# Changing a helical minibinder against nucleoid-associated protein IPM51_12750

The surface this binder covers is mostly helical, formed by stretches near both ends of the target's chain, with methionines, leucines and aromatic rings set among charged residues. The target is the nucleoid-associated protein IPM51_12750 from Bacteroidota, or possibly one domain of it.

Target sequence: MLGKMGDMYAKLKEAKKLADEIKNKLEQTLVEGEAASGDIKVQVNGNRKVLSVTIASAVQHGDKIFLEENIVKALNEALIKAEKLNEEEMKKAAGGILPGFS

Starting binder, 94 residues: SRREVKKLISNLMKKIRQFADELDEIEDAMTDERKEKNKKNIKTLRELFNKTLDVLQEFHDDDLIPPNYTGDVVSSFRDAFVKEVEEYLEVLRN

Here is the predicted structure of the unmutated complex.
């Protein structure tokens, strides 16, 4: 009985270690959203942390509302990509190695 | 969903804390002879509860719960773990 419970704990701990390794990989993996024909670019990582915004000079000195709306567009595109990357990386890892709990 | 899985994990953690309280009550009701006979196993079980709670807390606090950690997977773990604990606590009571 204690041996089986110990084995279950060990499998749970191994699964958490794998999940943590994937989380660390996603931290280092970048995705990019863009708007305004590439003049506004937003980079986020696989954990949906916003890392940078780059804005071309012509857009920077142009219309304020256009700038603000296209930052939102680029950011939302980057976040959607980050969510998809997260799901794909976790699915690949789980499909390969998920300790059985039975 | 991630929210659903977090709730299942939280409920399992609550159940394990209840088992720890139950173990304390069982130990307190033992004779000194039975306490000494089971001392090592009770310590091991208590440590196992604490270690399992630590890992479950980490899963619960993680913003990235794998999509394949479905409610079915977590429920299967819960059912197997709860069954083993309940059977052992009954052995300790007798």
């Amino acid at each position: 009985m204690l041996g089986k419970m110990g084995d279950m704990y060990a499998k749970l701990k191994e699964a958490k270690k794998l999940a943590d390794e994937i989380k660390n990989k996603l931290e280092q993996t970048l995705v990019e959203g863009e708007a305004a024909s590439g003049d506004i670019k937003v980079q986020v990582n696989g954990n949906r942390k916003v890392l940078s915004v780059t804005i071309a000079s012509a857009v920077q000195h142009g219309d304020k509302i256009f700038l603000e709306e296209n930052i939102v567009k680029a950011l939302n595109e980057a976040l959607i990509k980050a969510e998809k990357l997260n799901e794909e990386e976790m699915k690949k890892a789980a499909g390969g190695i998920l300790p059985g709990f039975s | 969903s991630r929210r659903e899985v977090k709730k299942l994990i939280s409920n399992l953690m609550k159940k394990i804390r209840q088992f720890a309280d139950e173990l304390d009550e069982i130990e307190d009701a033992m004779t000194d002879e039975r306490k000494e006979k089971n001392k090592k196993n009770i310590k091991t079980l208590r440590e196992l509860f604490n270690k399992t709670l630590d890992v479950l807390q980490e899963f619960h606090d993680d913003d990235l719960i794998p999509p394949n950690y479905t409610g079915d997977v977590v429920s299967s773990f819960r059912d197997a773990f709860v069954k083993e604990v309940e059977e052992y606590l009954e052995v300790l009571r007798n």

All structures and binding outcomes here are computer predictions, not measurements. Each candidate is compared with the parent sequence, meaning the best design so far.

## Asp63Glu and Tyr69Phe

Could you tell me whether Asp63Glu with Tyr69Phe improves predicted affinity?

Result: No, predicted affinity is about steady. Binder position 63 has no lasting target contact with either acid. Without its hydroxyl, the ring at 69 trades target Ala15 and Leu98 for Leu12 and Phe101, apparently an even exchange of nonpolar partners.

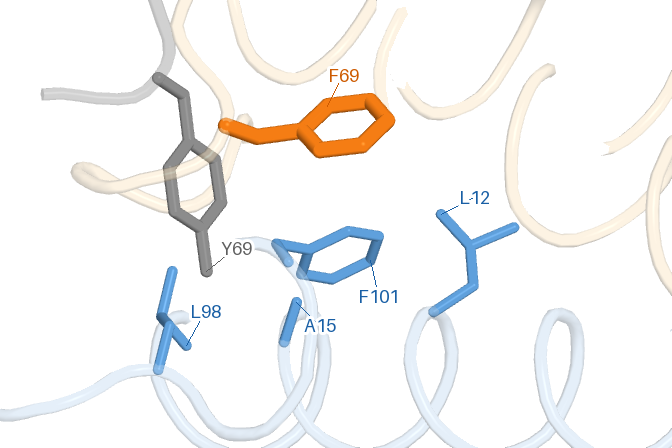
Tyr69Phe near target Leu12, Ala15, Leu98 and Phe101, with the old side chain gray, the new one orange and target residues blue. The close-ups each come from a single predicted structure, whose polar contacts are dashed; a bond that most other predictions lack is treated as absent in the text.

## Leu64Met

Is the Leu64Met candidate predicted to bind better, worse or the same as the parent sequence?

Result: About the same. In the binder's loop, leucine rests against target Lys23 and Met90, while methionine keeps only Lys23. Either hydrophobic chain seems adequate.

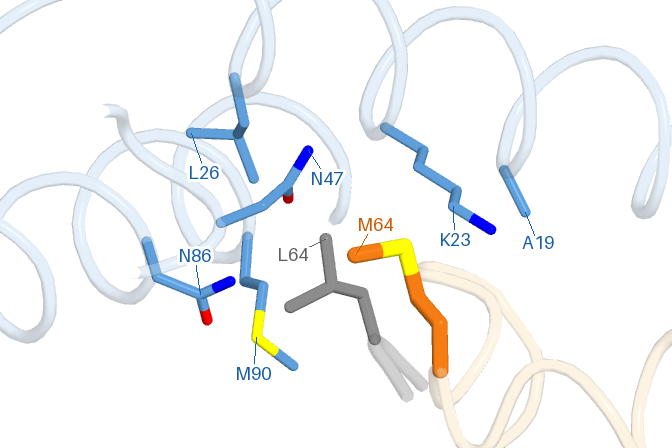
Leu64Met among target Ala19, Lys23, Leu26, Asn47, Asn86 and Met90.

## Thr52Arg and Glu58Tyr

Is the predicted effect of Thr52Arg with Glu58Tyr on affinity positive, negative or null?

Result: Strongly negative. In the parent's second helix, Thr52 grazes target Tyr9 and Leu12, and Glu58 lies against target Lys16. The candidate has no reliable modelled pose. A long, charged arginine may fit poorly beside Leu12, but either change could be responsible.

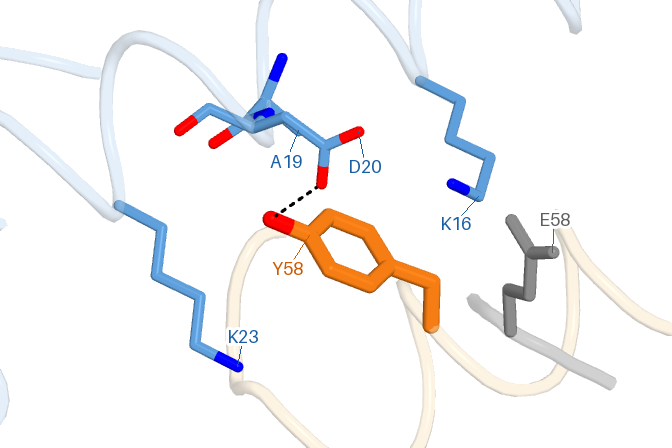
Glu58Tyr near target Lys16, Ala19, Asp20 and Lys23.

## Leu48Phe and Glu84Ala

What do Leu48Phe and Glu84Ala do to predicted binding?

Result: They impair it greatly. Binder Leu48 nestles against target Met5, Gly6 and Tyr9, and the bulkier phenylalanine loses Gly6. In the third helix, Ala84 gives up the glutamate's salt bridge to target Lys4 and most of its contact with Met5. Poorer fit and lost charge pairing may both matter.

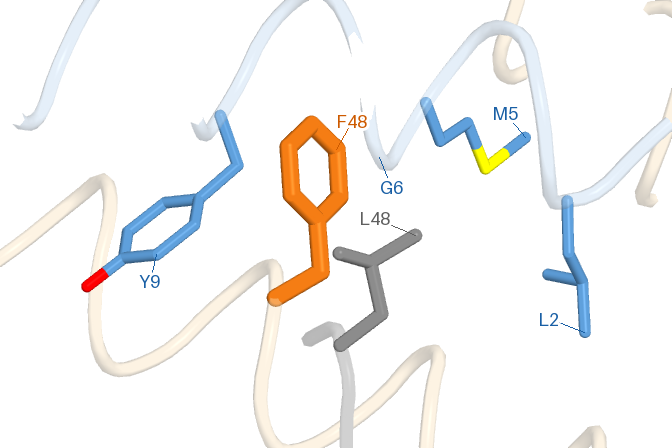
Leu48Phe near target Leu2, Met5, Gly6 and Tyr9.

## Glu58Asp and Asp62Gly

Does Glu58Asp with Asp62Gly improve predicted affinity?

Result: No, it holds roughly steady. Glycine removes the binder loop's salt bridges to target Lys16 and Lys23, but also a likely repulsion from target Asp20. Binder Asp58 now pairs with Lys16, so gains and losses may cancel.

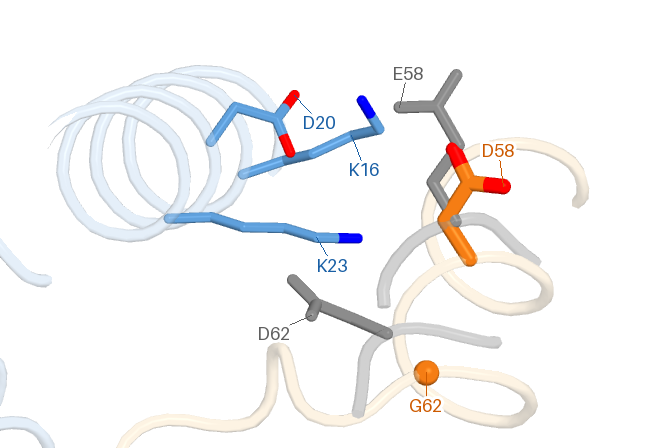
Glu58Asp and Asp62Gly near target Lys16, Asp20 and Lys23.

## Ala80Lys

Is the Ala80Lys candidate predicted to bind better, worse or the same?

Result: Better. Both residues touch target Met8 from the third helix, and lysine also reaches the terminal Ser102. Elsewhere, binder Ile65, Pro66 and Tyr69 gain target Ala19, Asn86 and Met90, respectively, while Pro67 leaves Met90. The longer reach may help seat the binder. Ala80Lys joins the parent sequence.

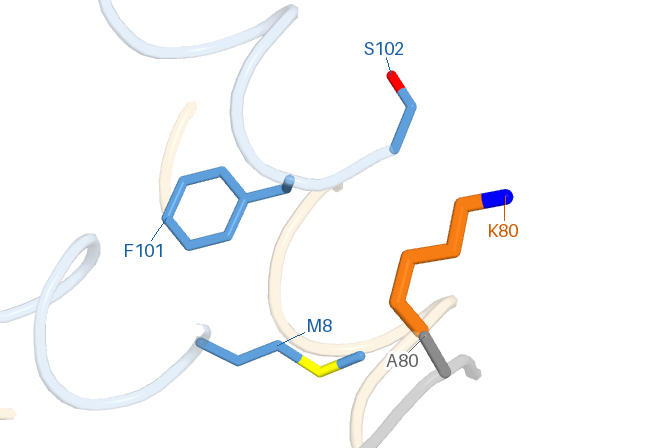
Ala80Lys beside target Met8, Phe101 and Ser102.

## Asn11Asp

Is the modelled effect of Asn11Asp on affinity positive, negative or null?

Result: Negative. Neither residue at this first-helix position holds a target contact. Binder Val73 and Ser76 lose target Leu98 and Phe101, but the contacts do not explain why a distant charge causes this.

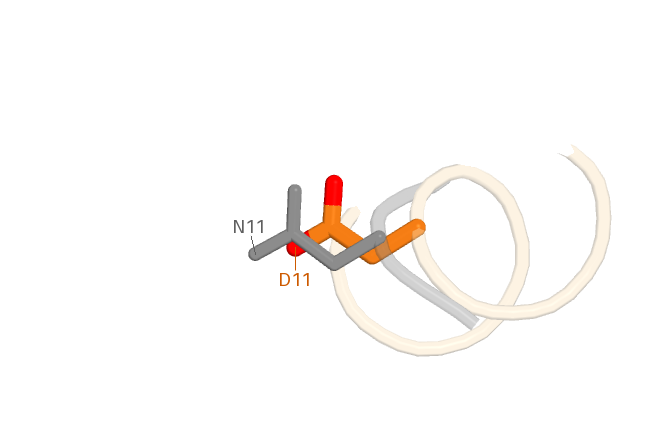
Asn11Asp, with no target residue close enough to draw.

## Glu87Asp and Tyr88Phe

What do Glu87Asp and Tyr88Phe do to computed binding?

Result: They impair it. Binder Asp87 touches target Met1, which the glutamate only brushes, and either ring at 88 covers target Met1, Leu2 and Met5. The distant contacts gained with Ala80Lys disappear, for no evident local reason. The parent sequence stays.

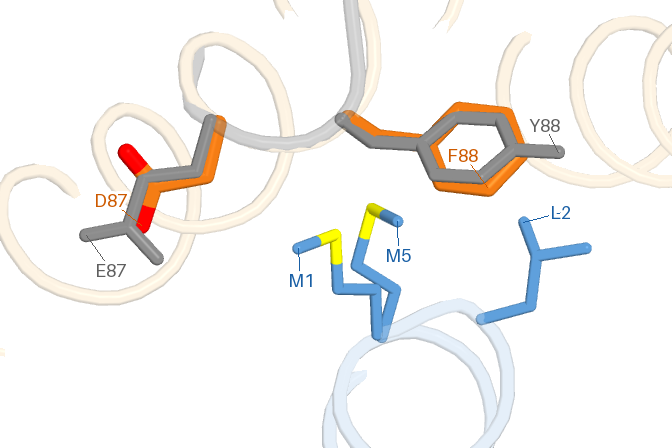
Glu87Asp and Tyr88Phe near target Met1, Leu2 and Met5, with the old binder overlaid on the new pose.

## Asp63His and Val91Ile

Could you tell me whether Asp63His with Val91Ile improves predicted affinity?

Result: No, predicted affinity drops. Binder His63 leans on target Arg48, which the aspartate only skims, and makes a backbone hydrogen bond to target Asn86. Ile91, like valine, touches target Met1. However, the pose shifts, and binder Leu48 and Val55 lose target Gly6 and Tyr9, which may outweigh the gains.

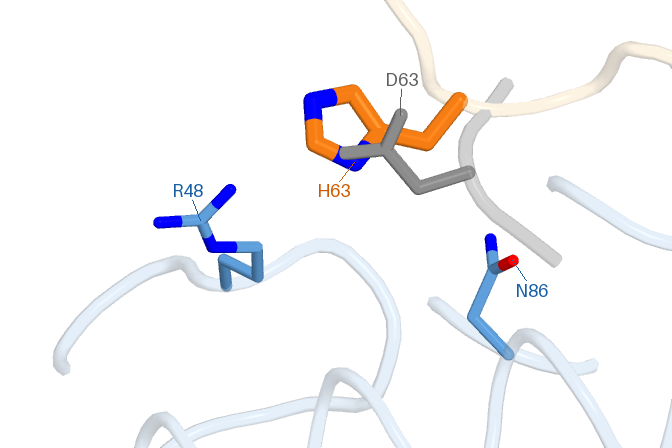
Asp63His near target Arg48 and Asn86, with the old binder overlaid on the new pose.

## Thr52Ser

Is the Thr52Ser candidate expected to bind better, worse or the same?

Result: Worse. Both side chains only graze target Tyr9 and Leu12, while binder Val55 and Ile65 lose target Lys13 and Ala19. Threonine's methyl group may support the surrounding packing, though its direct contacts reveal little.

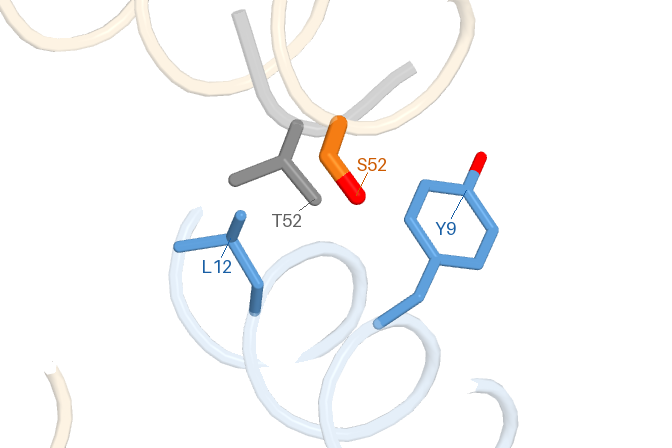
Thr52Ser beside target Tyr9 and Leu12.

## Thr52Ser and Phe59Arg

Is the predicted effect of Thr52Ser with Phe59Arg positive, negative or null?

Result: Strongly negative. Binder Phe59 covers target Leu12, Ala15 and Lys16, whereas arginine finds no stable partner. Ser52 remains marginal. Since Thr52Ser alone costs less, replacing the ring with a positive charge near Lys16 probably adds to the damage.

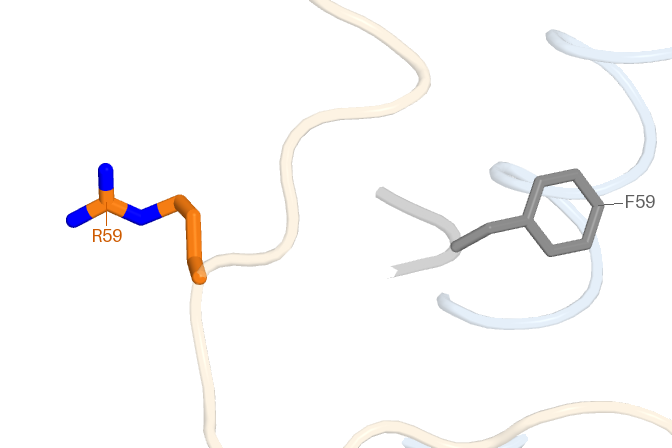
Phe59Arg, with the old binder overlaid on the new pose and no target residue close enough to draw.

## Leu56Lys

What does Leu56Lys do to modelled binding?

Result: It impairs binding severely. Binder Leu56 meets target Leu12 in the middle of the nonpolar face. With lysine, the model cannot place the binder confidently, probably because burying an unpaired charge is costly.

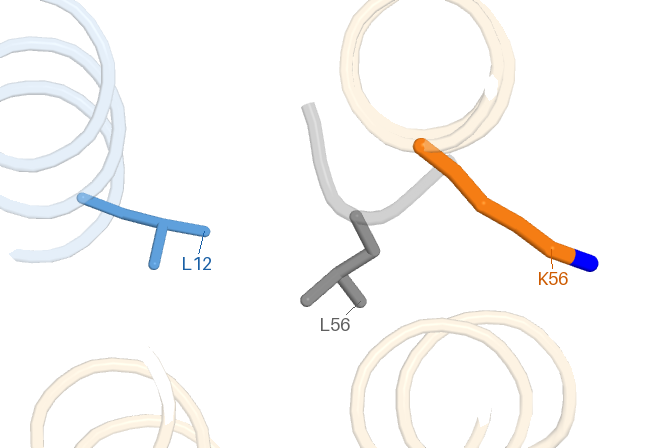
Leu56Lys near target Leu12, with the candidate overlaid on the parent's pose.

## Phe81Tyr

Does Phe81Tyr improve predicted affinity?

Result: No, it drops. Binder Phe81 lies against target Met5 and Met8, but tyrosine keeps only Met8. The added hydroxyl may be hard to accommodate among these methionines without a hydrogen-bond partner.

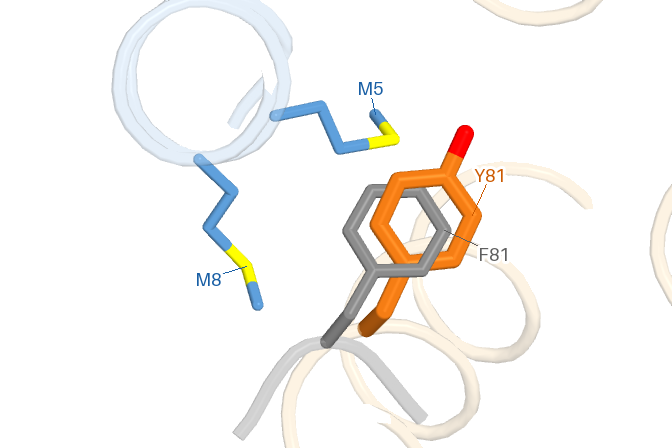
Phe81Tyr beside target Met5 and Met8.

## Tyr69Phe and Tyr88Glu

Is the candidate with Tyr69Phe and Tyr88Glu predicted to bind better, worse or the same?

Result: Worse. In this parent, binder Tyr69 hydrogen-bonds to the backbone of target Ala15 and touches Ala19, Met90 and Ala94. Phenylalanine cannot make that bond and moves to Leu12 and Leu98. Binder Glu88 keeps target Leu2 but loses Met1 and Met5, and the pose shifts. Either loss could contribute.

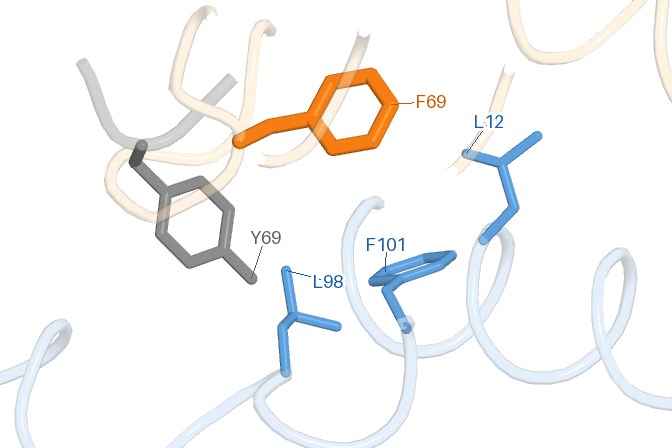
Tyr69Phe near target Leu12, Leu98 and Phe101, with the old binder overlaid on the new pose.

## Pro66Ser and Glu87Ala

Is the computed effect of Pro66Ser with Glu87Ala on affinity positive, negative or null?

Result: Strongly positive. Binder Pro66 simply rests on target Asn86 and Met90. Serine keeps Met90, makes a backbone hydrogen bond to Asn86 and also bonds to the target's Glu87, as binder Asn68 now does. The binder's own Glu87 only brushes target Met1, and alanine has no lasting contact.

Unlike proline, serine offers a backbone NH and a hydroxyl, which plausibly anchor the loop, although the two changes are not tested separately. Both join the parent sequence.

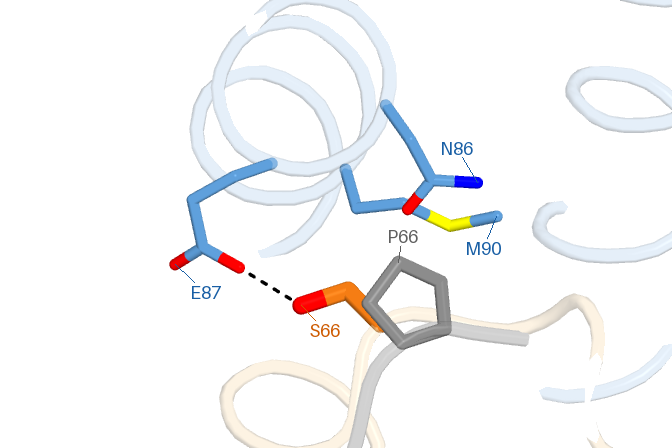
Pro66Ser beside target Asn86, Glu87 and Met90.

## Phe81Trp

What does Phe81Trp do to predicted binding?

Result: It leaves binding essentially unchanged. Tryptophan retains phenylalanine's contacts with target Met5 and Met8 and adds a hydrogen bond to the Met5 backbone. Finding a partner for its polar group may explain why it is tolerated where tyrosine is not. The parent keeps Phe81.

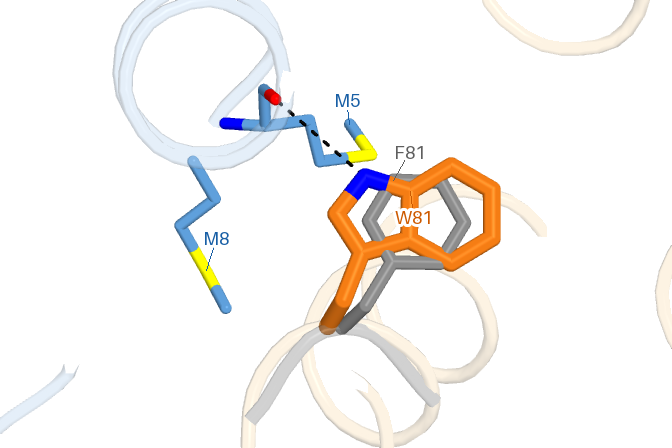
Phe81Trp beside target Met5 and Met8.

## Lys80Asn

Could you tell me whether Lys80Asn improves predicted affinity?

Result: No, it stays about steady. Asparagine keeps target Met8 and swaps lysine's Ser102 contact for a hydrogen bond to the backbone of target Phe101. Reaching the target's tail may matter more than carrying a positive charge. The parent keeps Lys80.

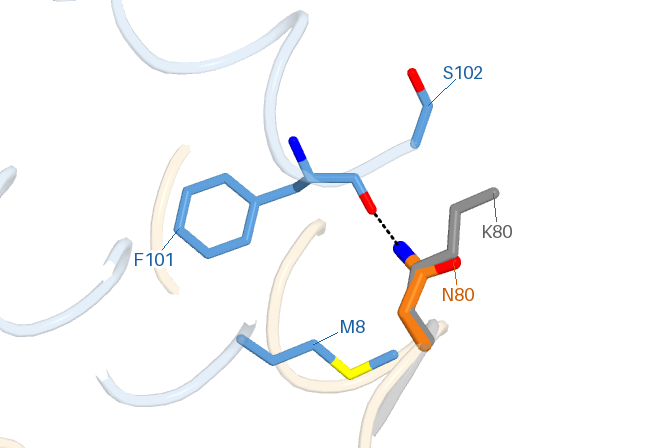
Lys80Asn beside target Met8, Phe101 and Ser102.

## The resulting design

The best design carries Pro66Ser, Ala80Lys and Glu87Ala. It is predicted to bind far better than the starting binder, with a confidently modelled interface.

Final sequence: SRREVKKLISNLMKKIRQFADELDEIEDAMTDERKEKNKKNIKTLRELFNKTLDVLQEFHDDDLISPNYTGDVVSSFRDKFVKEVEAYLEVLRN

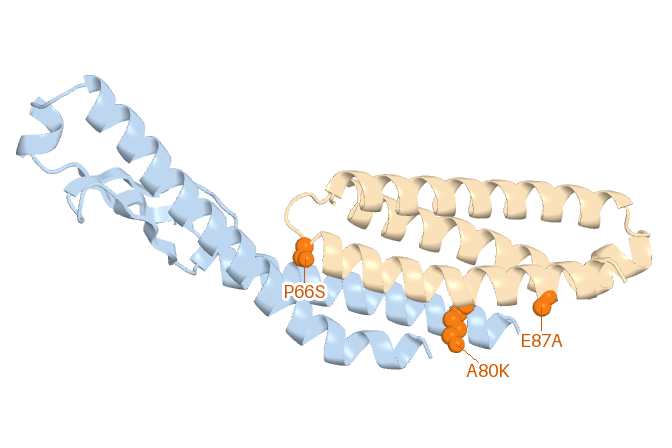
The final complex, with the target pale blue, the binder pale orange and side chains that differ from the start as orange spheres.

## What does this target want from a binder?

The predictions favor hydrophobic cover over target Met5, Met8 and Leu12, supplied by binder Leu48, Leu56, Phe59, Phe77 and either phenylalanine or tryptophan at 81. They also favor retaining binder Thr52, Tyr88 over the target's first residues, and Glu84 opposite target Lys4, although the last two are changed only in pairs.

At the edges, they favor polar groups that find partners: binder Ser66 (introduced with Ala87) by target Asn86 and Glu87, Tyr69 by the target's Ala15 backbone, and lysine or asparagine at 80 near the target's tail. Binder positions 58, 62 and 64 tolerate some substitutions.

The predictions argue against positive charges at binder positions 56 and 59, tyrosine at 81, and serine or, less certainly, arginine at 52. Even aspartate at 11, away from the interface, lowers predicted binding.